Reshaping a minibinder against a plant cullin domain

The target, a cullin N-terminal domain-containing protein from rosids: MGCENIEFDQGWGEMEKGIEKLKRILAGEKETPFTSREYMTLYTTIYNMCNQKAPHDYSEQLYDKYKETLDEYITSIVYEDVHPTIKDIVLSLIDKEREGEQIDRALLKNALDIFVEMGGGQMNRYQDDFEAPFLQETSNYFSRKASKWIEEASCPDYLLKSEECLKKEVDKVSNYLHSSTETKLMEVIFSVA

The starting binder, 63 residues long: MTEEELEERLEANLELFFYVKDEIEKSGDENADKLIAKVFLLAILVVLKIFKEYRKEERRRRQ

Backbone model:
Amino acid sequence: MGCENIEFDQGWGEMEKGIEKLKRILAGEKETPFTSREYMTLYTTIYNMCNQKAPHDYSEQLYDKYKETLDEYITSIVYEDVHPTIKDIVLSLIDKEREGEQIDRALLKNALDIFVEMGGGQMNRYQDDFEAPFLQETSNYFSRKASKWIEEASCPDYLLKSEECLKKEVDKVSNYLHSSTETKLMEVIFSVA
Amino acid sequence: MTEEELEERLEANLELFFYVKDEIEKSGDENADKLIAKVFLLAILVVLKIFKEYRKEERRRRQ
Repeated sequence: MGCENIEFDQGWGEMEKGIEKLKRILAGEKETPFTSREYMTLYTTIYNMCNQKAPHDYSEQLYDKYKETLDEYITSIVYEDVHPTIKDIVLSLIDKEREGEQIDRALLKNALDIFVEMGGGQMNRYQDDFEAPFLQETSNYFSRKASKWIEEASCPDYLLKSEECLKKEVDKVSNYLHSSTETKLMEVIFSVA
Repeated sequence: MTEEELEERLEANLELFFYVKDEIEKSGDENADKLIAKVFLLAILVVLKIFKEYRKEERRRRQ
């Protein structure tokens, strides 16, 4: 049902009600947990307001108002509590992709953008909270792969397998990793191989 | 960014939220409801940022 425009004041009012309930939950007040339906309704309201045609495309106004309202709260409380969980989930998804499972790379890109966005023009959050653990896991992964290849493969087969894996890992940079990770990733792979 | 790419990213953002919510609920964390709420506040920031940049580019192209 998207045939009527939502006016800014109406949409922000609905958005604000949802945000205030979430804030009460965070403050430890006795609230029922936010349901999947409530999350979907709030997300859908935001999506519809942003997706309307001019002059009712309110994305810039909503962004500015949201940032003004929650910017420091998000940075100092929300991000610090959440980023270890997001990091673990992203690393698990990358591990599944390495094992041959198809993963939505746009999902991974969005997750990693959180680390970049929360750095506020600096890369230290991405580097410290995601990249360093990712590079360590990559080193561990390649060490295990290289050991197995030496036991099972001839010398020419080992070289082909290592080149194939290198290409796959560099492909991650073009698809969802930040470009600054490329050099560090290559250094890790070459140090093990 | 094309309109199709925008839709793909926005759908992925919603999928990411529910994927993370499910993983947190599976973990048995007694503070799952608070952690999920925090993740959603970040998801809101991301969807608004994506749209803002898309609309800014769209208006520039129309000039």

The binder lays two helices across a largely helical site. Target residues Tyr39, Tyr43, Tyr63 and Tyr66 help form a greasy surface, bordered by the acidic Glu60, Asp81, Asp113 and Glu117. All structures and binding effects here are computed, not measured. Each candidate adds swaps to the parent, the best design so far.

We begin with K38F+V39R+I44S in the second helix. Lys38 forms a salt bridge with target Asp81, Val39 touches target Val82, and Ile44 rests against target Ile46 and Tyr66. If these swaps are introduced, the predicted verdict is a large impairment. Phe38 loses the bridge, Arg39 finds no steady partner, and Ser44 keeps only Tyr66. Putting polar groups at greasy positions is a plausible cost, though no swap is isolated.

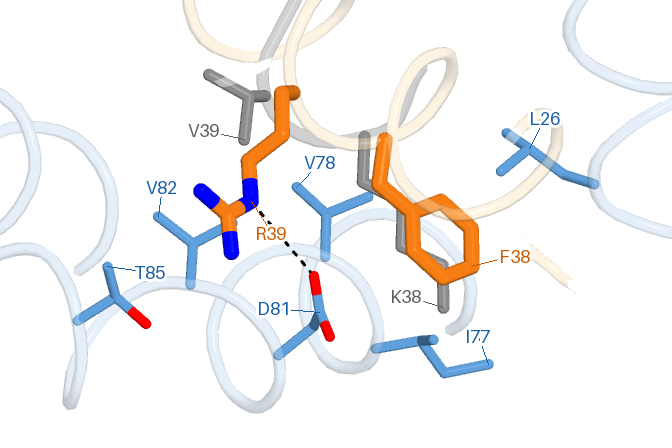
K38F and V39R near target Val78, Asp81 and Val82, with old side chains gray, new ones orange and target residues blue. The close-ups each come from a single predicted structure, whose polar contacts are dashed; a bond that most other predictions lack is treated as absent in the text.

In R9F+I36T+F51K, the outgoing Arg9 pairs with target Asp113, Ile36 touches target Tyr39, and Phe51 lies against target Tyr47, Cys50, Asn51 and Ser59. Predicted affinity is similar to the parent's, so the parent stays. Phe9 gives up the salt bridge but leans on target Asn110, and Thr36 keeps Tyr39. Lys51 hydrogen-bonds to Asn51, perhaps compensating for the missing ring.

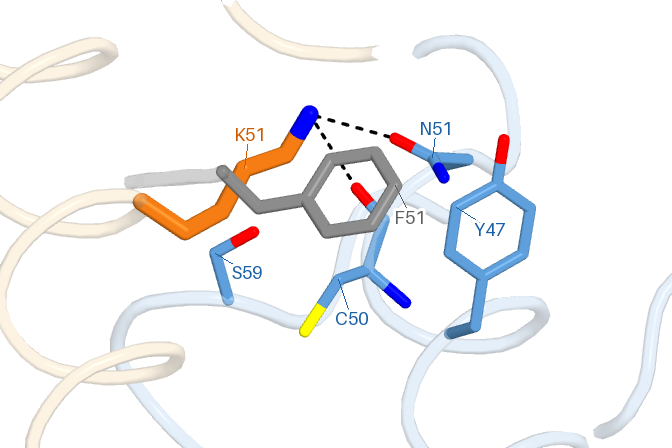
F51K beside target Tyr47, Cys50, Asn51 and Ser59.

The V20L+K34L+K38Y candidate alters Val20, next to target Ile89, Lys34, next to target Ile25, and the bridging Lys38. It is predicted to be neither stronger nor weaker and is set aside. Leu20 keeps Ile89, while Leu34 shifts to target Leu26. Tyr38 covers the same patch as the lysine, suggesting that the salt bridge is dispensable.

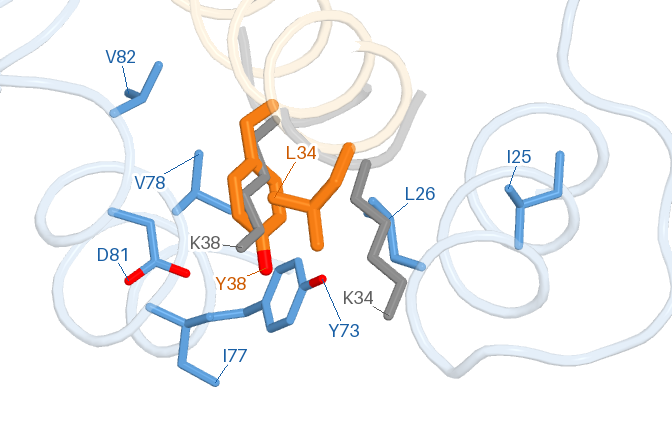
K38Y and K34L near target Leu26, Val78, Asp81 and Val82.

Here E3R+E23K+K38S is examined. In the first helix, Glu3 has no steady partner and Glu23 touches target Ile89; in the second, Lys38 still pairs with target Asp81. Predicted binding is enhanced, and this becomes the parent. Arg3 reaches out to hydrogen-bond with target Tyr47 and Asn51, Lys23 stays by Ile89, and little Ser38 hydrogen-bonds to Asp81. The added anchor at position 3 may help, but the swaps share the credit.

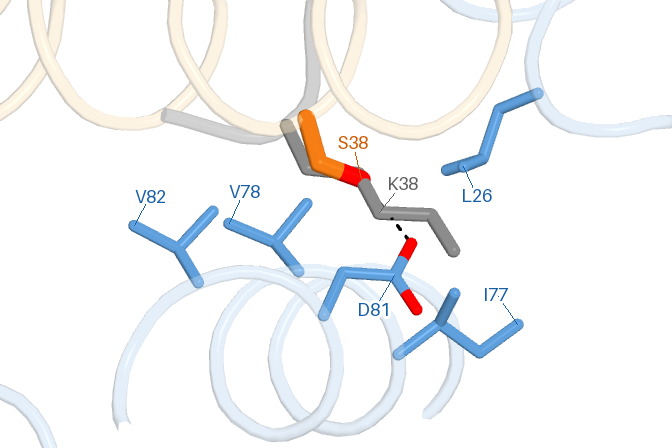
K38S beside target Val78 and Asp81.

Next is E15K+K34R+I44F. Glu15 sits near the like-charged target Asp104, Lys34 now touches target Leu26, and Ile44 meets target Leu42, Ile46 and Tyr66. With these swaps, predicted affinity holds steady, and the parent is retained. Lys15 removes the repulsion but only grazes the target, Arg34 pairs with target Asp81, and Phe44 extends to target Leu22 and Tyr39. The contacts do not explain why no gain follows.

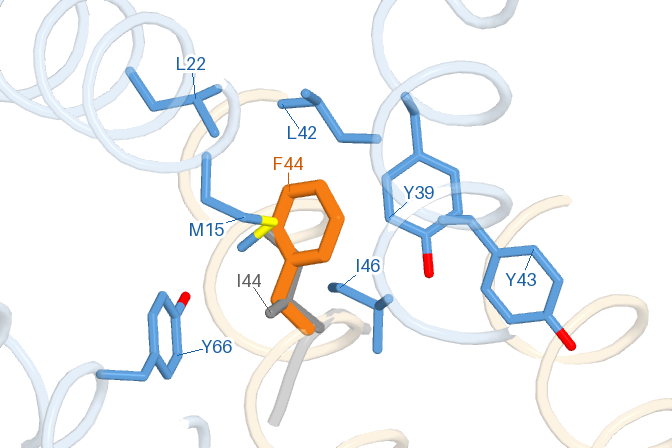
I44F among target Leu22, Tyr39, Leu42, Ile46 and Tyr66.

V20L+I44F+V46K replaces Ile44 again, along with Val20, against target Thr85 and Ile89, and Val46, against target Ile114. By the model's reckoning, it binds as well as the parent, which stays. Leu20 adds target Ile86, and Phe44 spreads out as before. Lys46 forms a salt bridge with target Glu117 while binder Lys49 loses its own, so one charge pair probably just replaces another.

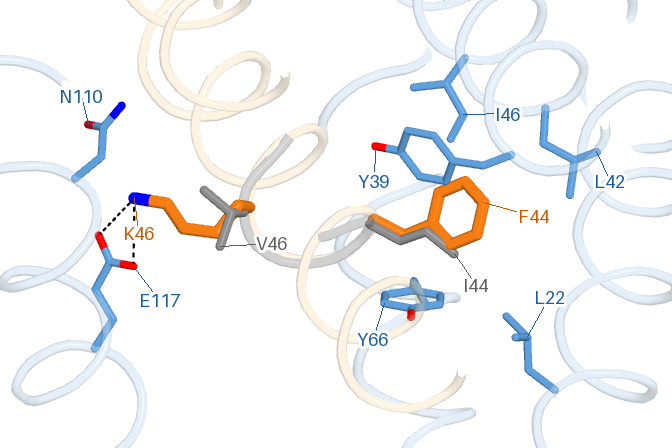
I44F and V46K with target Ile46, Tyr66 and Glu117.

F18N+F40Q+L48R changes Phe18, on target Ser36, Tyr39 and Met40; Phe40, by target Leu22, Phe34 and Tyr39; and Leu48, among target Ile46, Leu62, Tyr63 and Tyr66. If it is introduced, the expected result is severe impairment, so it is dropped. Asn18 hardly reaches the target, Gln40 keeps most of its neighbours, and Arg48 loses Ile46 and Leu62. Polar groups probably suit these greasy spots poorly, since they must shed water to fit.

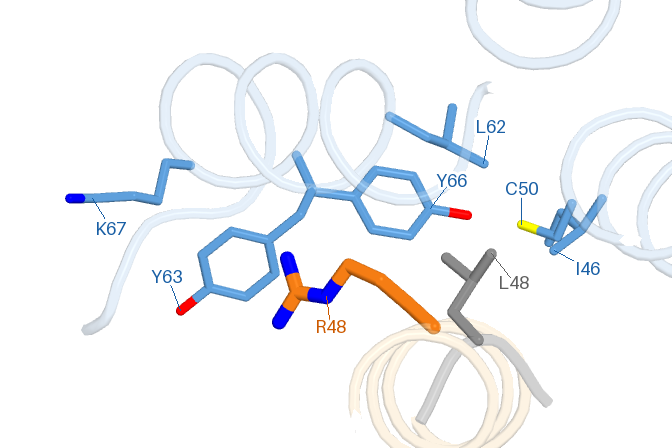
L48R near target Ile46, Leu62, Tyr63 and Tyr66.

In K21E+V39I+K52N, Lys21 starts out grazing target Ser36, Val39 touching target Val82, and Lys52 lying along target Glu60 and Tyr63. Computed affinity is similar, and nothing is carried forward. Glu21 remains peripheral, Ile39 only brushes Val82, and Asn52 keeps the lysine's neighbours. Positive charge seems optional at positions 21 and 52.

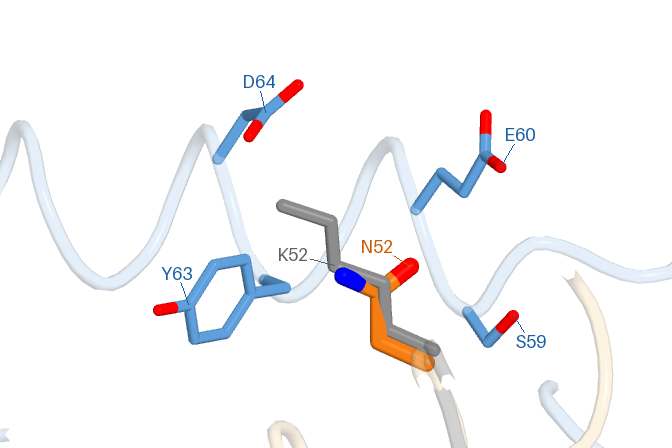
K52N beside target Glu60 and Tyr63.

The F18Y+K23E+V46L candidate edits Phe18, on target Ser36, Tyr39 and Met40, Lys23, by target Ile89, and Val46, by target Ile114. It is modelled as neither stronger nor weaker, leaving the parent in place. Tyr18 retains only Ser36, Glu23 has no lasting contact, and Leu46 adds target Asn110. Since restoring Glu23 is tolerated here, E23K probably did not drive the earlier gain.

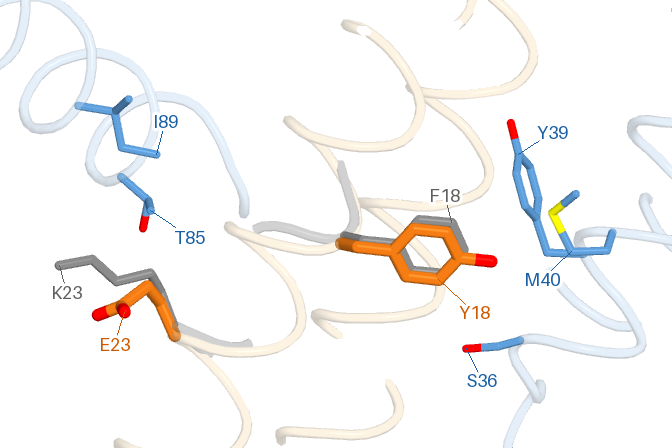
F18Y and K23E near target Ser36, Tyr39, Met40 and Ile89.

Here we examine D33T+K34Y+K52G. Asp33 touches target Pro33, Lys34 touches target Leu26, and Lys52 lines target Glu60 and Tyr63. Predicted binding is greatly diminished, and the candidate is discarded. Thr33 keeps Pro33, and Tyr34 even adds a hydrogen bond to target Asp81, but Gly52 loses both neighbours. Glycine is the likeliest culprit, as it removes the side chain and tends to loosen helices.

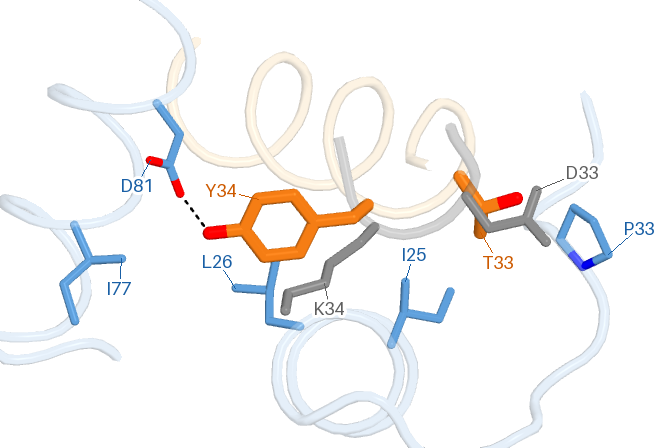
K34Y and D33T near target Leu26, Pro33 and Asp81.

L45K+L48I+K49L acts around target Tyr63, which all the outgoing residues touch. Leu45 also meets target Tyr66 and Lys67, Leu48 fills the pocket by target Ile46 and Leu62, and Lys49 pairs with target Glu117. With these swaps, modelled affinity holds steady, so the parent remains. Lys45 lies against Tyr66 and target Met118, Ile48 preserves the pocket contacts, and Leu49 keeps its neighbours without the salt bridge. Nonpolar contact may be enough at position 49.

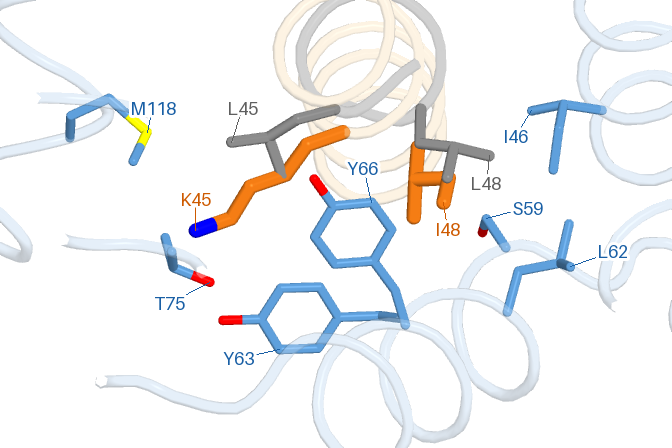
L48I and L45K near target Leu62, Tyr63, Tyr66 and Met118.

L10D+L48I+K49M revisits the pocket-filling Leu48 and the bridging Lys49, and changes Leu10, which rests on target Tyr47. By the model's reckoning, it is a stronger binder, and it becomes the parent. Asp10 hydrogen-bonds to target Tyr43, as binder Asn13 now does too. Ile48 fills the same pocket, and Met49 lies along target Tyr63 and Glu117. The polar contacts with Tyr43 offer a plausible explanation, although L10D is never tested alone.

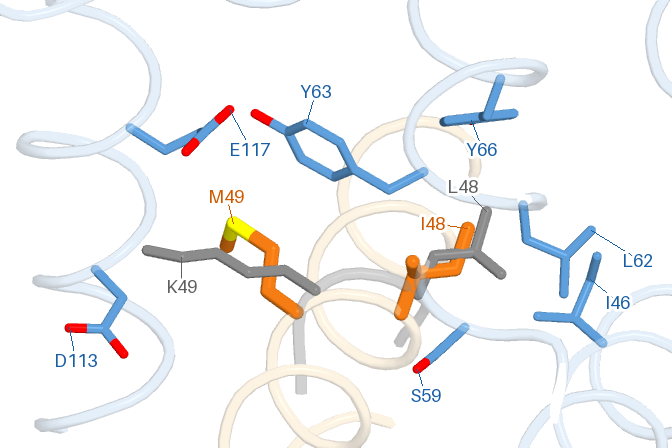
L48I and K49M near target Leu62, Tyr63, Tyr66 and Glu117.

In L16F+L41F+I50V, Leu16 begins against target Ile86, Ile89 and Leu107, Leu41 against target Leu22, Leu70 and Val78, and Ile50 just within reach of target Asn110. If these swaps are introduced, the predicted verdict is no change, and the parent stands. Phe16 loses Ile89, and Val50 stays marginal. Phe41 turns toward target Met15, Ile19 and Phe34, apparently trading one greasy patch for another.

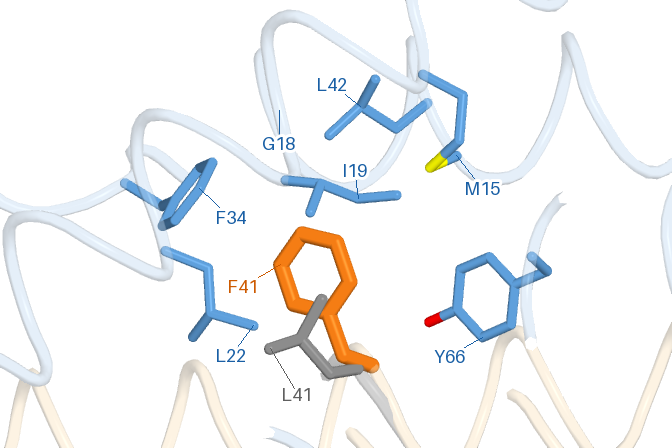
L41F among target Met15, Ile19, Leu22, Phe34 and Tyr66.

E15P+L45F+F51L replaces Glu15, near target Asp104; Leu45, on target Tyr63 and Tyr66; and Phe51, on target Tyr47, Cys50 and Asn51. Predicted affinity is far lower, so it is not adopted. Phe45 adds target Lys67 and Met118, but Leu51 loses Asn51 and Pro15 scarcely meets the target. Proline may distort the first helix, where Arg3 loses its hydrogen bonds and Asp10 switches its own from target Tyr43 to Tyr47.

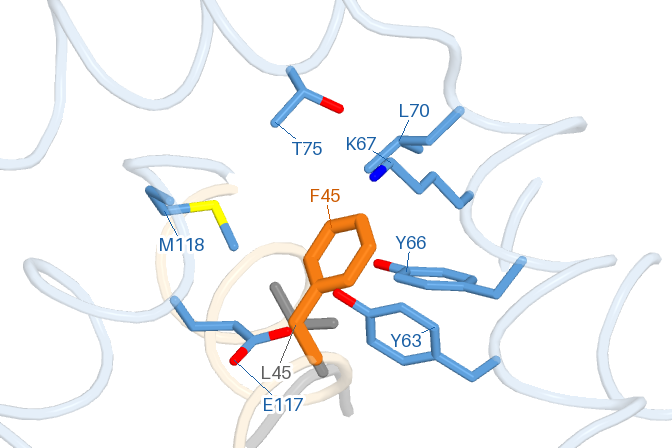
L45F near target Tyr63, Tyr66, Lys67 and Met118.

The L14I+F17W+F51L candidate alters Leu14, on target Met40 and Tyr43, Phe17, on target Tyr39, and again Phe51, by target Tyr47, Cys50 and Asn51. It is predicted to be the weaker binder and is set aside. Ile14 loses Met40, and Trp17 swings toward target Val82, Ile86 and Ile114. Leu51 again misses Asn51, which both phenylalanine and the tolerated lysine reach, so that contact may matter.

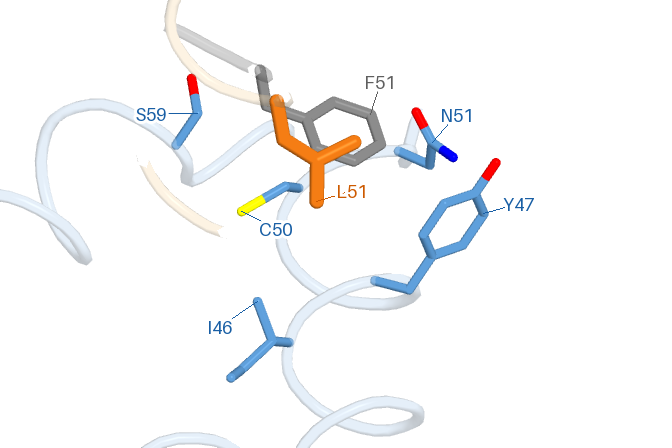
F51L beside target Ile46, Tyr47, Cys50 and Asn51.

The best design overall carries E3R+L10D+E23K+K38S+L48I+K49M. It is predicted to bind far better than the start, with a confidently modelled interface.

Its sequence: MTREELEERDEANLELFFYVKDKIEKSGDENADKLIASVFLLAILVVIMIFKEYRKEERRRRQ

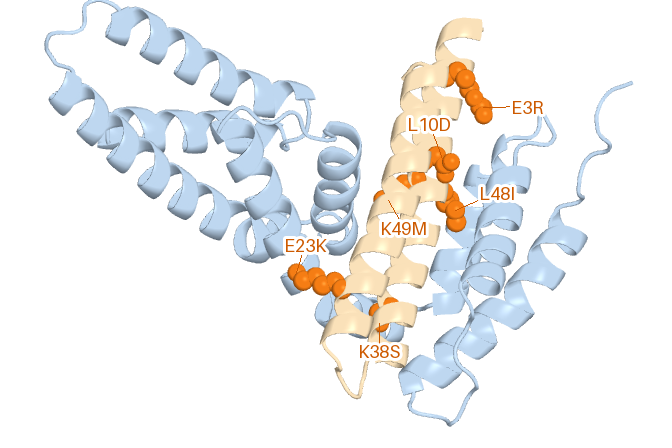
The final complex, with the target pale blue, the binder pale orange and side chains that differ from the start as orange spheres.

The predictions favor a hydrophobic core with polar anchors around it, though combined swaps leave individual contributions uncertain. In the binder's second helix, they favor nonpolar residues at 39, 40, 41 and 44, leucine or isoleucine at 48 for the pocket by target Leu62 and Tyr66, and a side chain at 51 that reaches target Asn51. In the first helix, they favor Leu14, Phe17 and an aromatic ring at 18 facing the target's Ser36 to Tyr43 stretch.

The favored polar anchors are binder Arg3 for target Tyr47 and Asn51, binder Asp10 for target Tyr43, and binder Ser38 for target Asp81. Salt bridges from binder positions 9, 38 and 49 appear replaceable, and extra bulk brings no reliable gain. The predictions argue against several polar swaps in the core at once, proline or glycine within the helices, and leucine at binder position 51.